# Side-chain edits in a minibinder for a Kytococcus sedentarius acetyltransferase

The target is an acetyltransferase, a ribosomal protein N-acetylase, from Kytococcus sedentarius.

Target sequence: MDLPAPLILTTERCRVEALTPADAEVVFAYRSQPEVCRYLGHAAWTDLDQAREWITDSPAEGGGRLGIHADGVLVGDVMLRARPAAAVDGASAPAHVASLGYALHPDHQGKGLAREAVGAVVQAGFERWGLHRIEARVFTGARPSSRLLADLGFTREGVLRQVVWSREGTWFDDEVWARLV

Starting binder sequence: SDELQLMEFHMSILFNPPTLKKLEENADKIKNFDDFYEILKEMSPDVSKEKAEYYFQAWKKYIEVKQ

Folding the sequences together gives this model.
Amino acid sequence: MDLPAPLILTTERCRVEALTPADAEVVFAYRSQPEVCRYLGHAAWTDLDQAREWITDSPAEGGGRLGIHADGVLVGDVMLRARPAAAVDGASAPAHVASLGYALHPDHQGKGLAREAVGAVVQAGFERWGLHRIEARVFTGARPSSRLLADLGFTREGVLRQVVWSREGTWFDDEVWARLV
Amino acid sequence: SDELQLMEFHMSILFNPPTLKKLEENADKIKNFDDFYEILKEMSPDVSKEKAEYYFQAWKKYIEVKQ
Repeated sequence: MDLPAPLILTTERCRVEALTPADAEVVFAYRSQPEVCRYLGHAAWTDLDQAREWITDSPAEGGGRLGIHADGVLVGDVMLRARPAAAVDGASAPAHVASLGYALHPDHQGKGLAREAVGAVVQAGFERWGLHRIEARVFTGARPSSRLLADLGFTREGVLRQVVWSREGTWFDDEVWARLV
Repeated sequence: SDELQLMEFHMSILFNPPTLKKLEENADKIKNFDDFYEILKEMSPDVSKEKAEYYFQAWKKYIEVKQ
């Protein structure tokens, strides 16, 4: 038997596999920190049940909430939210598109782990999961995220000006990034 | 349907192709978690029971939607 089940993606330093409810306490530990969530679409969580619900909602949100493990420790997550590609009336798209997000525990940032793990997930998305296009939205000011996307071969397709009202009481621009198969 | 397509995507994230094929070939024989777990452990001996229980709930939903 050459491939494990469940699916595990392996990189030099990381193992990436689907989150389960057993992971909720660790996910909560970093997604409850305001600095982790500053440029994410949710406020820092205040209740462990928010992490549990987020993990169990994965199928309804189109799949893929994946844990990043380094040295046997869950250090963050990568998510893909897949949907059928839009098609004109009377056609069926042959492939899916997905939105990409990720977060790391602060103690594990700045070491290239996100780039390594996200890179593997993006590659699997194209090679194994039939994705045609992977998108990411990045608030202007989240420079580590835009640098990571550029390093992974994403193209910045545009900037949506003042489209997000921030929790800090200012308007954020939203950068649109994508990579094609 | 859109729901089936999304569940198929989710299955491909949870299970490698040989495992999903084996689960599908035995779908009529999987009556409960213990049946599912035996097959899953054959494919992945180190899977924890807790993770297997989560995968089983996803599996049941997939089969329900597929039918």

All the structures and outcomes here are computer predictions rather than measurements, and real binding may differ.

1. We begin with F9Y+N16R+T19W, which is inferior by the score to our first baseline, the starting binder. In that baseline, F9 on the first helix lies against the target's G62, A82, W129 and L131. The binder's loop residue N16 hydrogen-bonds to the backbone of target L3 and P4, and its T19 touches target A5. All three side chains grow, so crowding is plausible, but the candidate has no reliable placement to examine.

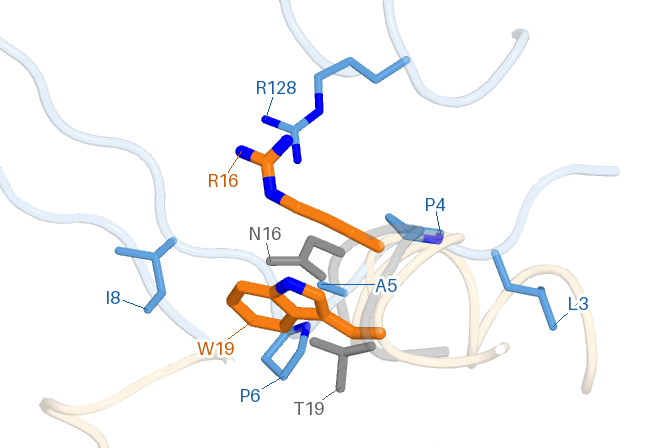
N16R and T19W near target L3, P4, A5 and R128, with old side chains in gray, new ones in orange and target residues in blue. Here and below, any dashes link polar atoms that lie close in one sampled model; only those that persist from model to model count as bonds in the text.

2. Q5L+F9Y+L40F scores about level, and the baseline stays. Binder Q5 originally rests on target P84, while L40 in the third helix only grazes target A5. The model again cannot place the candidate with confidence, so the tie is weak evidence that these edits are tolerated.

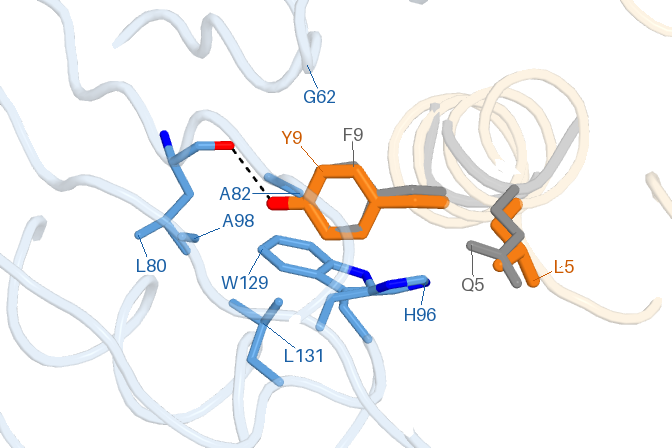
F9Y and Q5L with target G62, L80, A82, H96, W129 and L131.

3. I13L is a predicted gain and becomes the baseline. Leucine keeps this first-helix position against target G64 and W129 and also reaches L66. Moving the branch one carbon outward probably suits this nonpolar patch. The gain comes even though binder L14 loses its backbone hydrogen bond to target L7, and binder N16 stops packing against target L3.

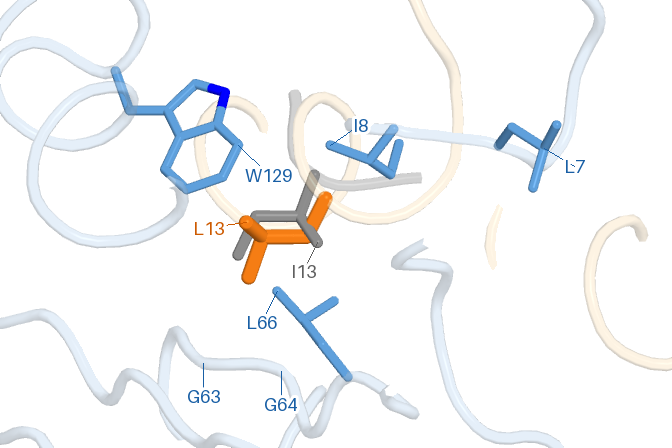
I13L among target G64, L66 and W129.

4. With L6V, we get a predicted loss. The baseline's leucine extends from the first helix to target A82, R83 and P84. Valine is shorter and less favorable in helices, and either could matter, though its position on the target is too uncertain to tell.

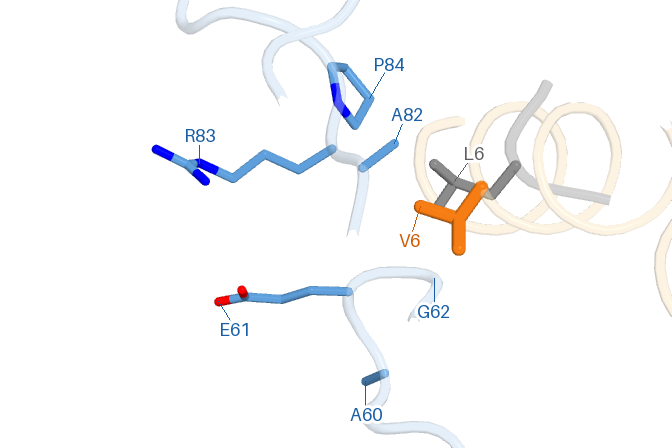
L6V beside target G62, A82, R83 and P84.

5. S44A+Y54F+A58L makes no real difference to the score and is not kept. Binder A44, in a loop, still touches target A5 but lacks serine's hydrogen bond to its backbone. On the fourth helix, F54 covers target T20, P21 and T56 as tyrosine did, and L58 newly reaches target P59. Binder H10 also gains a hydrogen bond to that proline's backbone. Extra contacts, then, need not improve a design.

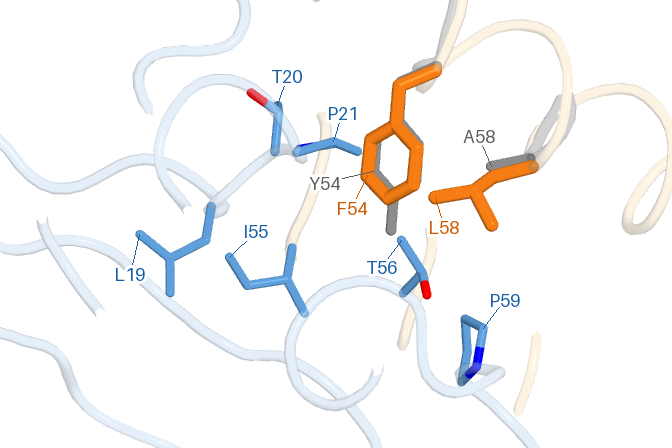
Y54F and A58L near target T20, P21, T56 and P59.

6. The candidate Q5M+S44A+Y54F is superior by the score, and all three edits enter the baseline. Binder A44 and F54 behave as they just did, while M5 lies against target H96, as glutamine had since I13L. Methionine's flexible, nonpolar chain may suit that ring better. The comparison with candidate 5 points toward Q5M, but A58L is also absent, so the cause is not isolated.

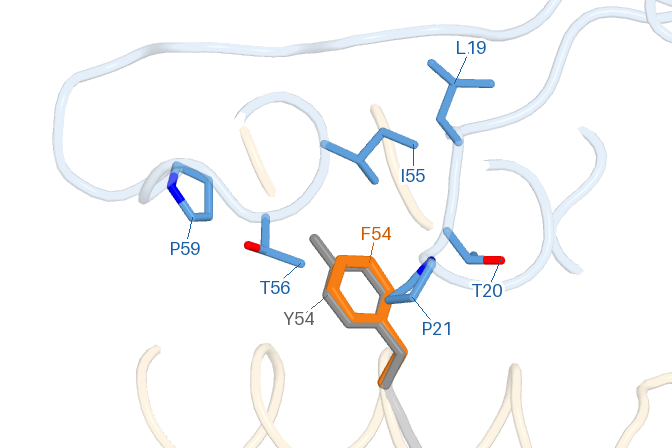
Y54F facing target T20, P21 and T56.

7. For N16S, the prediction is essentially unchanged, so asparagine stays. By now binder N16 hydrogen-bonds to the backbone of target L7. The shorter serine only brushes the stretch from L3 to I8, while binder P18 picks up target D2. That hydrogen bond appears dispensable, or the new contact makes up for it.

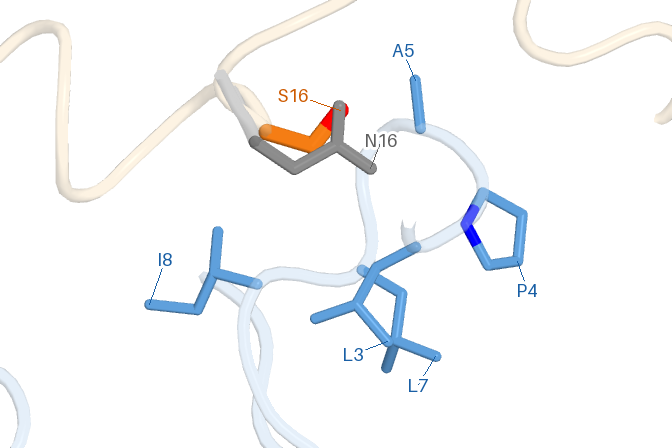
N16S alongside target L3, P4, A5, L7 and I8.

8. N16Q+K51L+F54L brings a large predicted loss. Leucine cannot make binder K51's salt bridge to target E17, and it offers less flat surface than binder F54 presents to target T20, P21 and T56. Glutamine also lengthens the side chain that bonded to target L7. Any of these could contribute, and no dependable complex emerges to separate them.

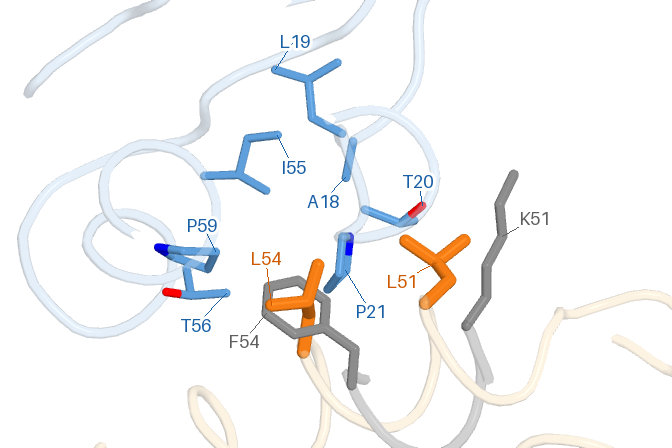
F54L and K51L near target T20, P21 and T56.

9. D2E+L13R+L40Y is far inferior by the score. Binder E2 still touches target P84, and Y40 adds a contact with target A5. Binder R13 stays against target G64 and W129 and hydrogen-bonds to the backbone of L80, but loses L66. A charge in this nonpolar patch is the likeliest culprit, since one hydrogen bond may not repay the cost of removing it from water.

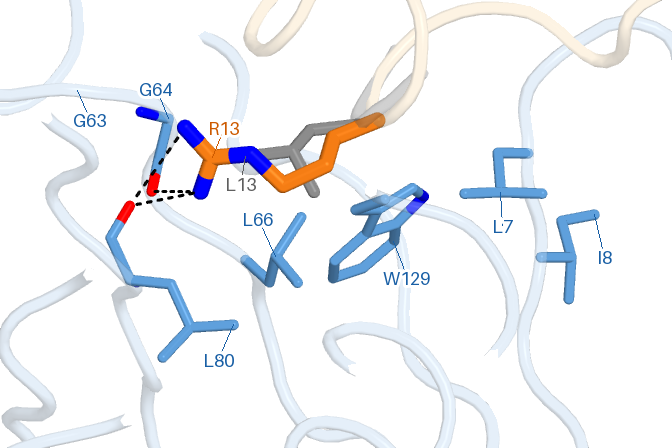
L13R among target G64, L66, L80 and W129.

10. D2Q+L13F+F54Y is also a predicted loss. Binder Q2 and Y54 keep their predecessors' contacts, and F13 adds target G63 and L80 to leucine's partners. Elsewhere in the binder, F9 gains target G63 and N16 bonds to the backbone of target L3, but L6 loses target R83. The larger ring may nudge the helix, or the restored hydroxyl at 54 may cost something; the contacts do not settle it.

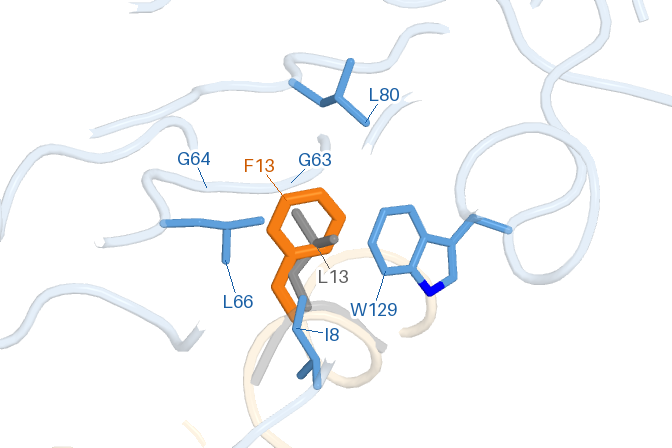
L13F with target G63, G64, L66, L80 and W129.

11. D2H+H10V+S12G yields a predicted gain, giving us a new baseline. Along the binder's first helix, H2 keeps target P84, and V10 touches target G62 as well as P59. G12 replaces serine's packing on target W129 with a backbone hydrogen bond. Binder N16 adds a bond to the backbone of target L3, while binder L6 loses target P84. Smaller side chains at 10 and 12 may let the helix sit closer, but no edit can be credited alone.

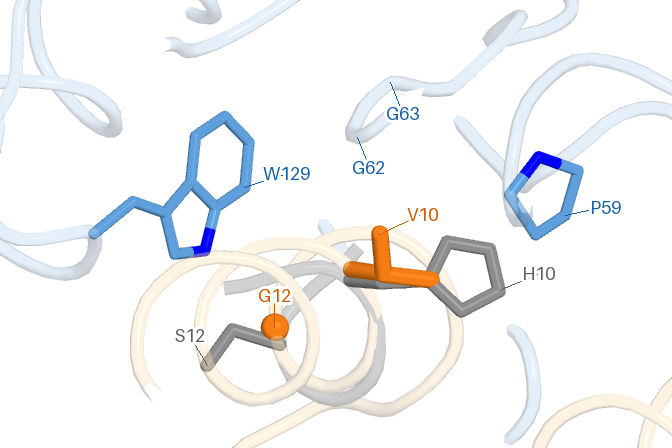
H10V and S12G near target P59, G62 and W129.

12. N16E+Y37F+K51P scores far below the baseline. Binder N16 had bonded to the backbone of target L3 and L7, whereas Y37 had no consistent partner on the target. Proline at binder position 51 removes the salt bridge to target E17 and could distort the fourth helix. That is an inference from chemistry, because the candidate's docking is unreliable.

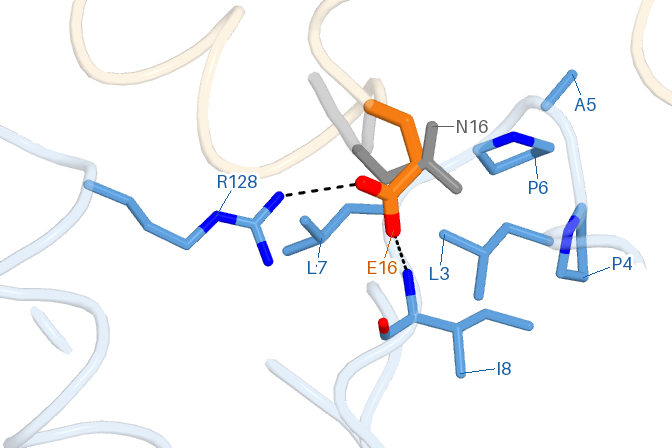
N16E near target L3, L7 and R128.

13. E8K+K22H+M43I comes out about even and is set aside. Binder positions 8 and 22 make no lasting target contact before or after. In the third helix, M43 had a backbone hydrogen bond with target A5, which I43 merely skims. Binder L6 regains target P84 and binder N16 loses its bond to target L3, so these small changes may cancel.

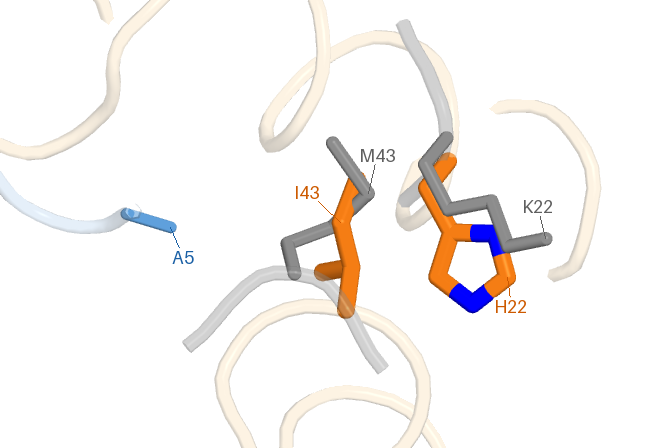
M43I and K22H, shown with target A5.

14. For F9W+L13I+N16I, the predicted loss is large. Tryptophan may overfill the space that binder F9 occupies among target G62, L80, A82, W129 and L131. L13I reverses an earlier gain, and isoleucine at 16 cannot make asparagine's side-chain hydrogen bonds. With no trustworthy pose, all three remain suspects.

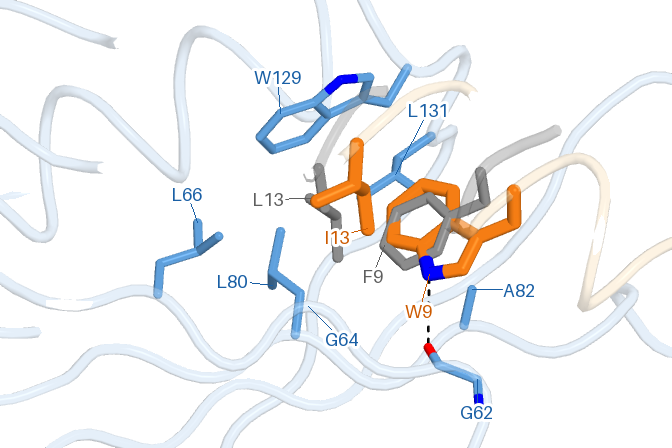
F9W and L13I with target G62, G64, L66, L80, A82, W129 and L131.

15. N16E alone is inferior by the score. The binder's glutamate gives up asparagine's hydrogen bonds to target L3 and L7, but forms a salt bridge with target R128, packs against A5 and L7, and pairs with A5 through its backbone. Binder L14 recovers its backbone bond to target L7. However, binder L13 loses target G64 and L66, which suggests that the new arrangement costs nonpolar packing.

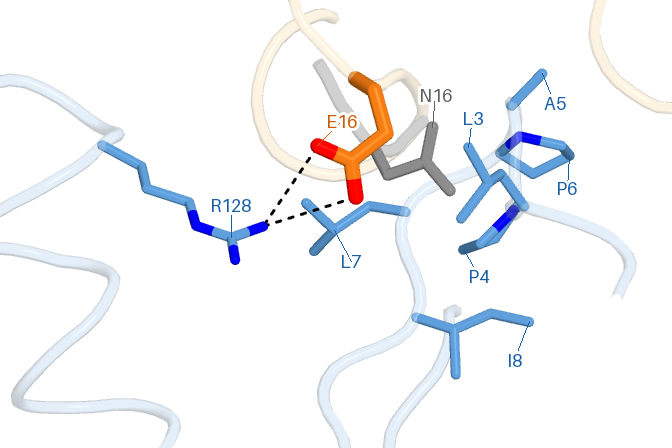
N16E with target A5, L7 and R128.

16. N16E+K22H+A58L likewise gives a predicted loss. Binder E16 touches target L7 and bridges to R128, and binder L14 again bonds to target L7. The binder's H22 has no steady partner, while its L58 reaches target P59. Once more binder L13 loses target L66, a possible shared cause of these two losses.

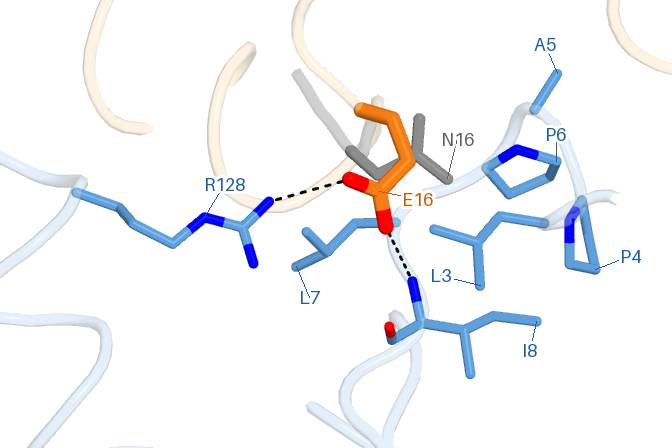
N16E beside target L3, L7 and R128.

17. N16E+M43I+A58L is superior by the score and becomes the baseline. The binder shifts on the target: E16 bridges to target R128 and lies against L3 and L7, while I43 touches target L3 and moves its backbone bond there from A5. Binder L58 has no stable target contact. Binder M5 gains target R83, F15 gains target A5, and L14 bonds to target L7; binder V10, T19 and E50 lose target G62, A5 and A22, respectively. Crucially, perhaps, binder L13 keeps target L66. Each edit has appeared in a tie or a loss, so the benefit seems to depend on the combination.

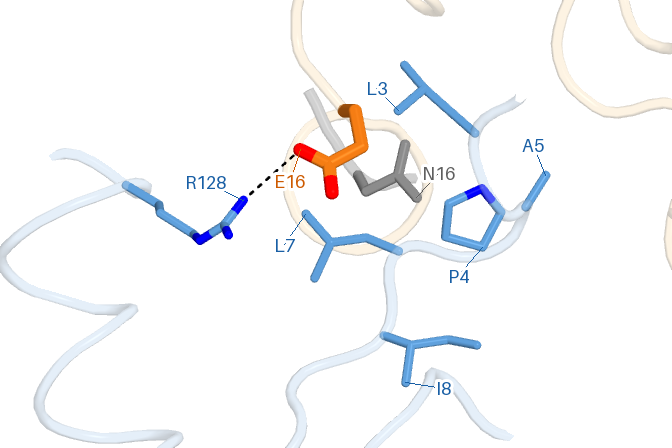
N16E among target L3, A5, L7 and R128.

That candidate is the best overall, far superior to the start by the score, and its interface is predicted with confidence. It carries D2H+Q5M+H10V+S12G+I13L+N16E+M43I+S44A+Y54F+A58L.

Final binder sequence: SHELMLMEFVMGLLFEPPTLKKLEENADKIKNFDDFYEILKEIAPDVSKEKAEFYFQLWKKYIEVKQ

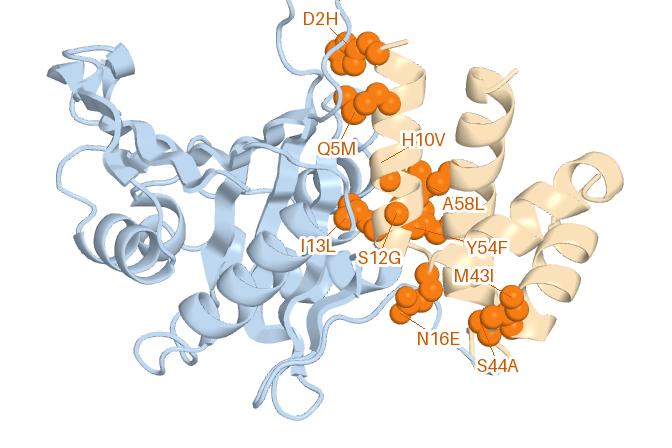
The final complex, with the target in pale blue, the binder in pale orange and side chains that differ from the start as orange spheres.

So what does this target want? The predictions favor a largely nonpolar face on the binder's first helix: M5 against target A82, R83, P84 and H96, L6 against target G62 and A82, and F9 against target L80, A82, W129 and L131. Leucine at binder position 13, reaching target L66, has the clearest single-edit support. Beside it, binder G12 and L14 make backbone hydrogen bonds to target W129 and L7.

The favored design also holds the target's N-terminal stretch with binder F15, E16 and I43, although E16 and its salt bridge to target R128 are part of a gain only alongside I43 and L58. On the fourth helix, it keeps K51 opposite target E17 and an aromatic ring at 54 over target T20, P21 and T56.

The predictions argue against shortening binder L6 to valine. Less directly, since these edits came in groups, they disfavor charge or extra bulk at 13, tryptophan at 9, and giving up the lysine at 51. They favor a new polar contact when the nonpolar packing around it survives.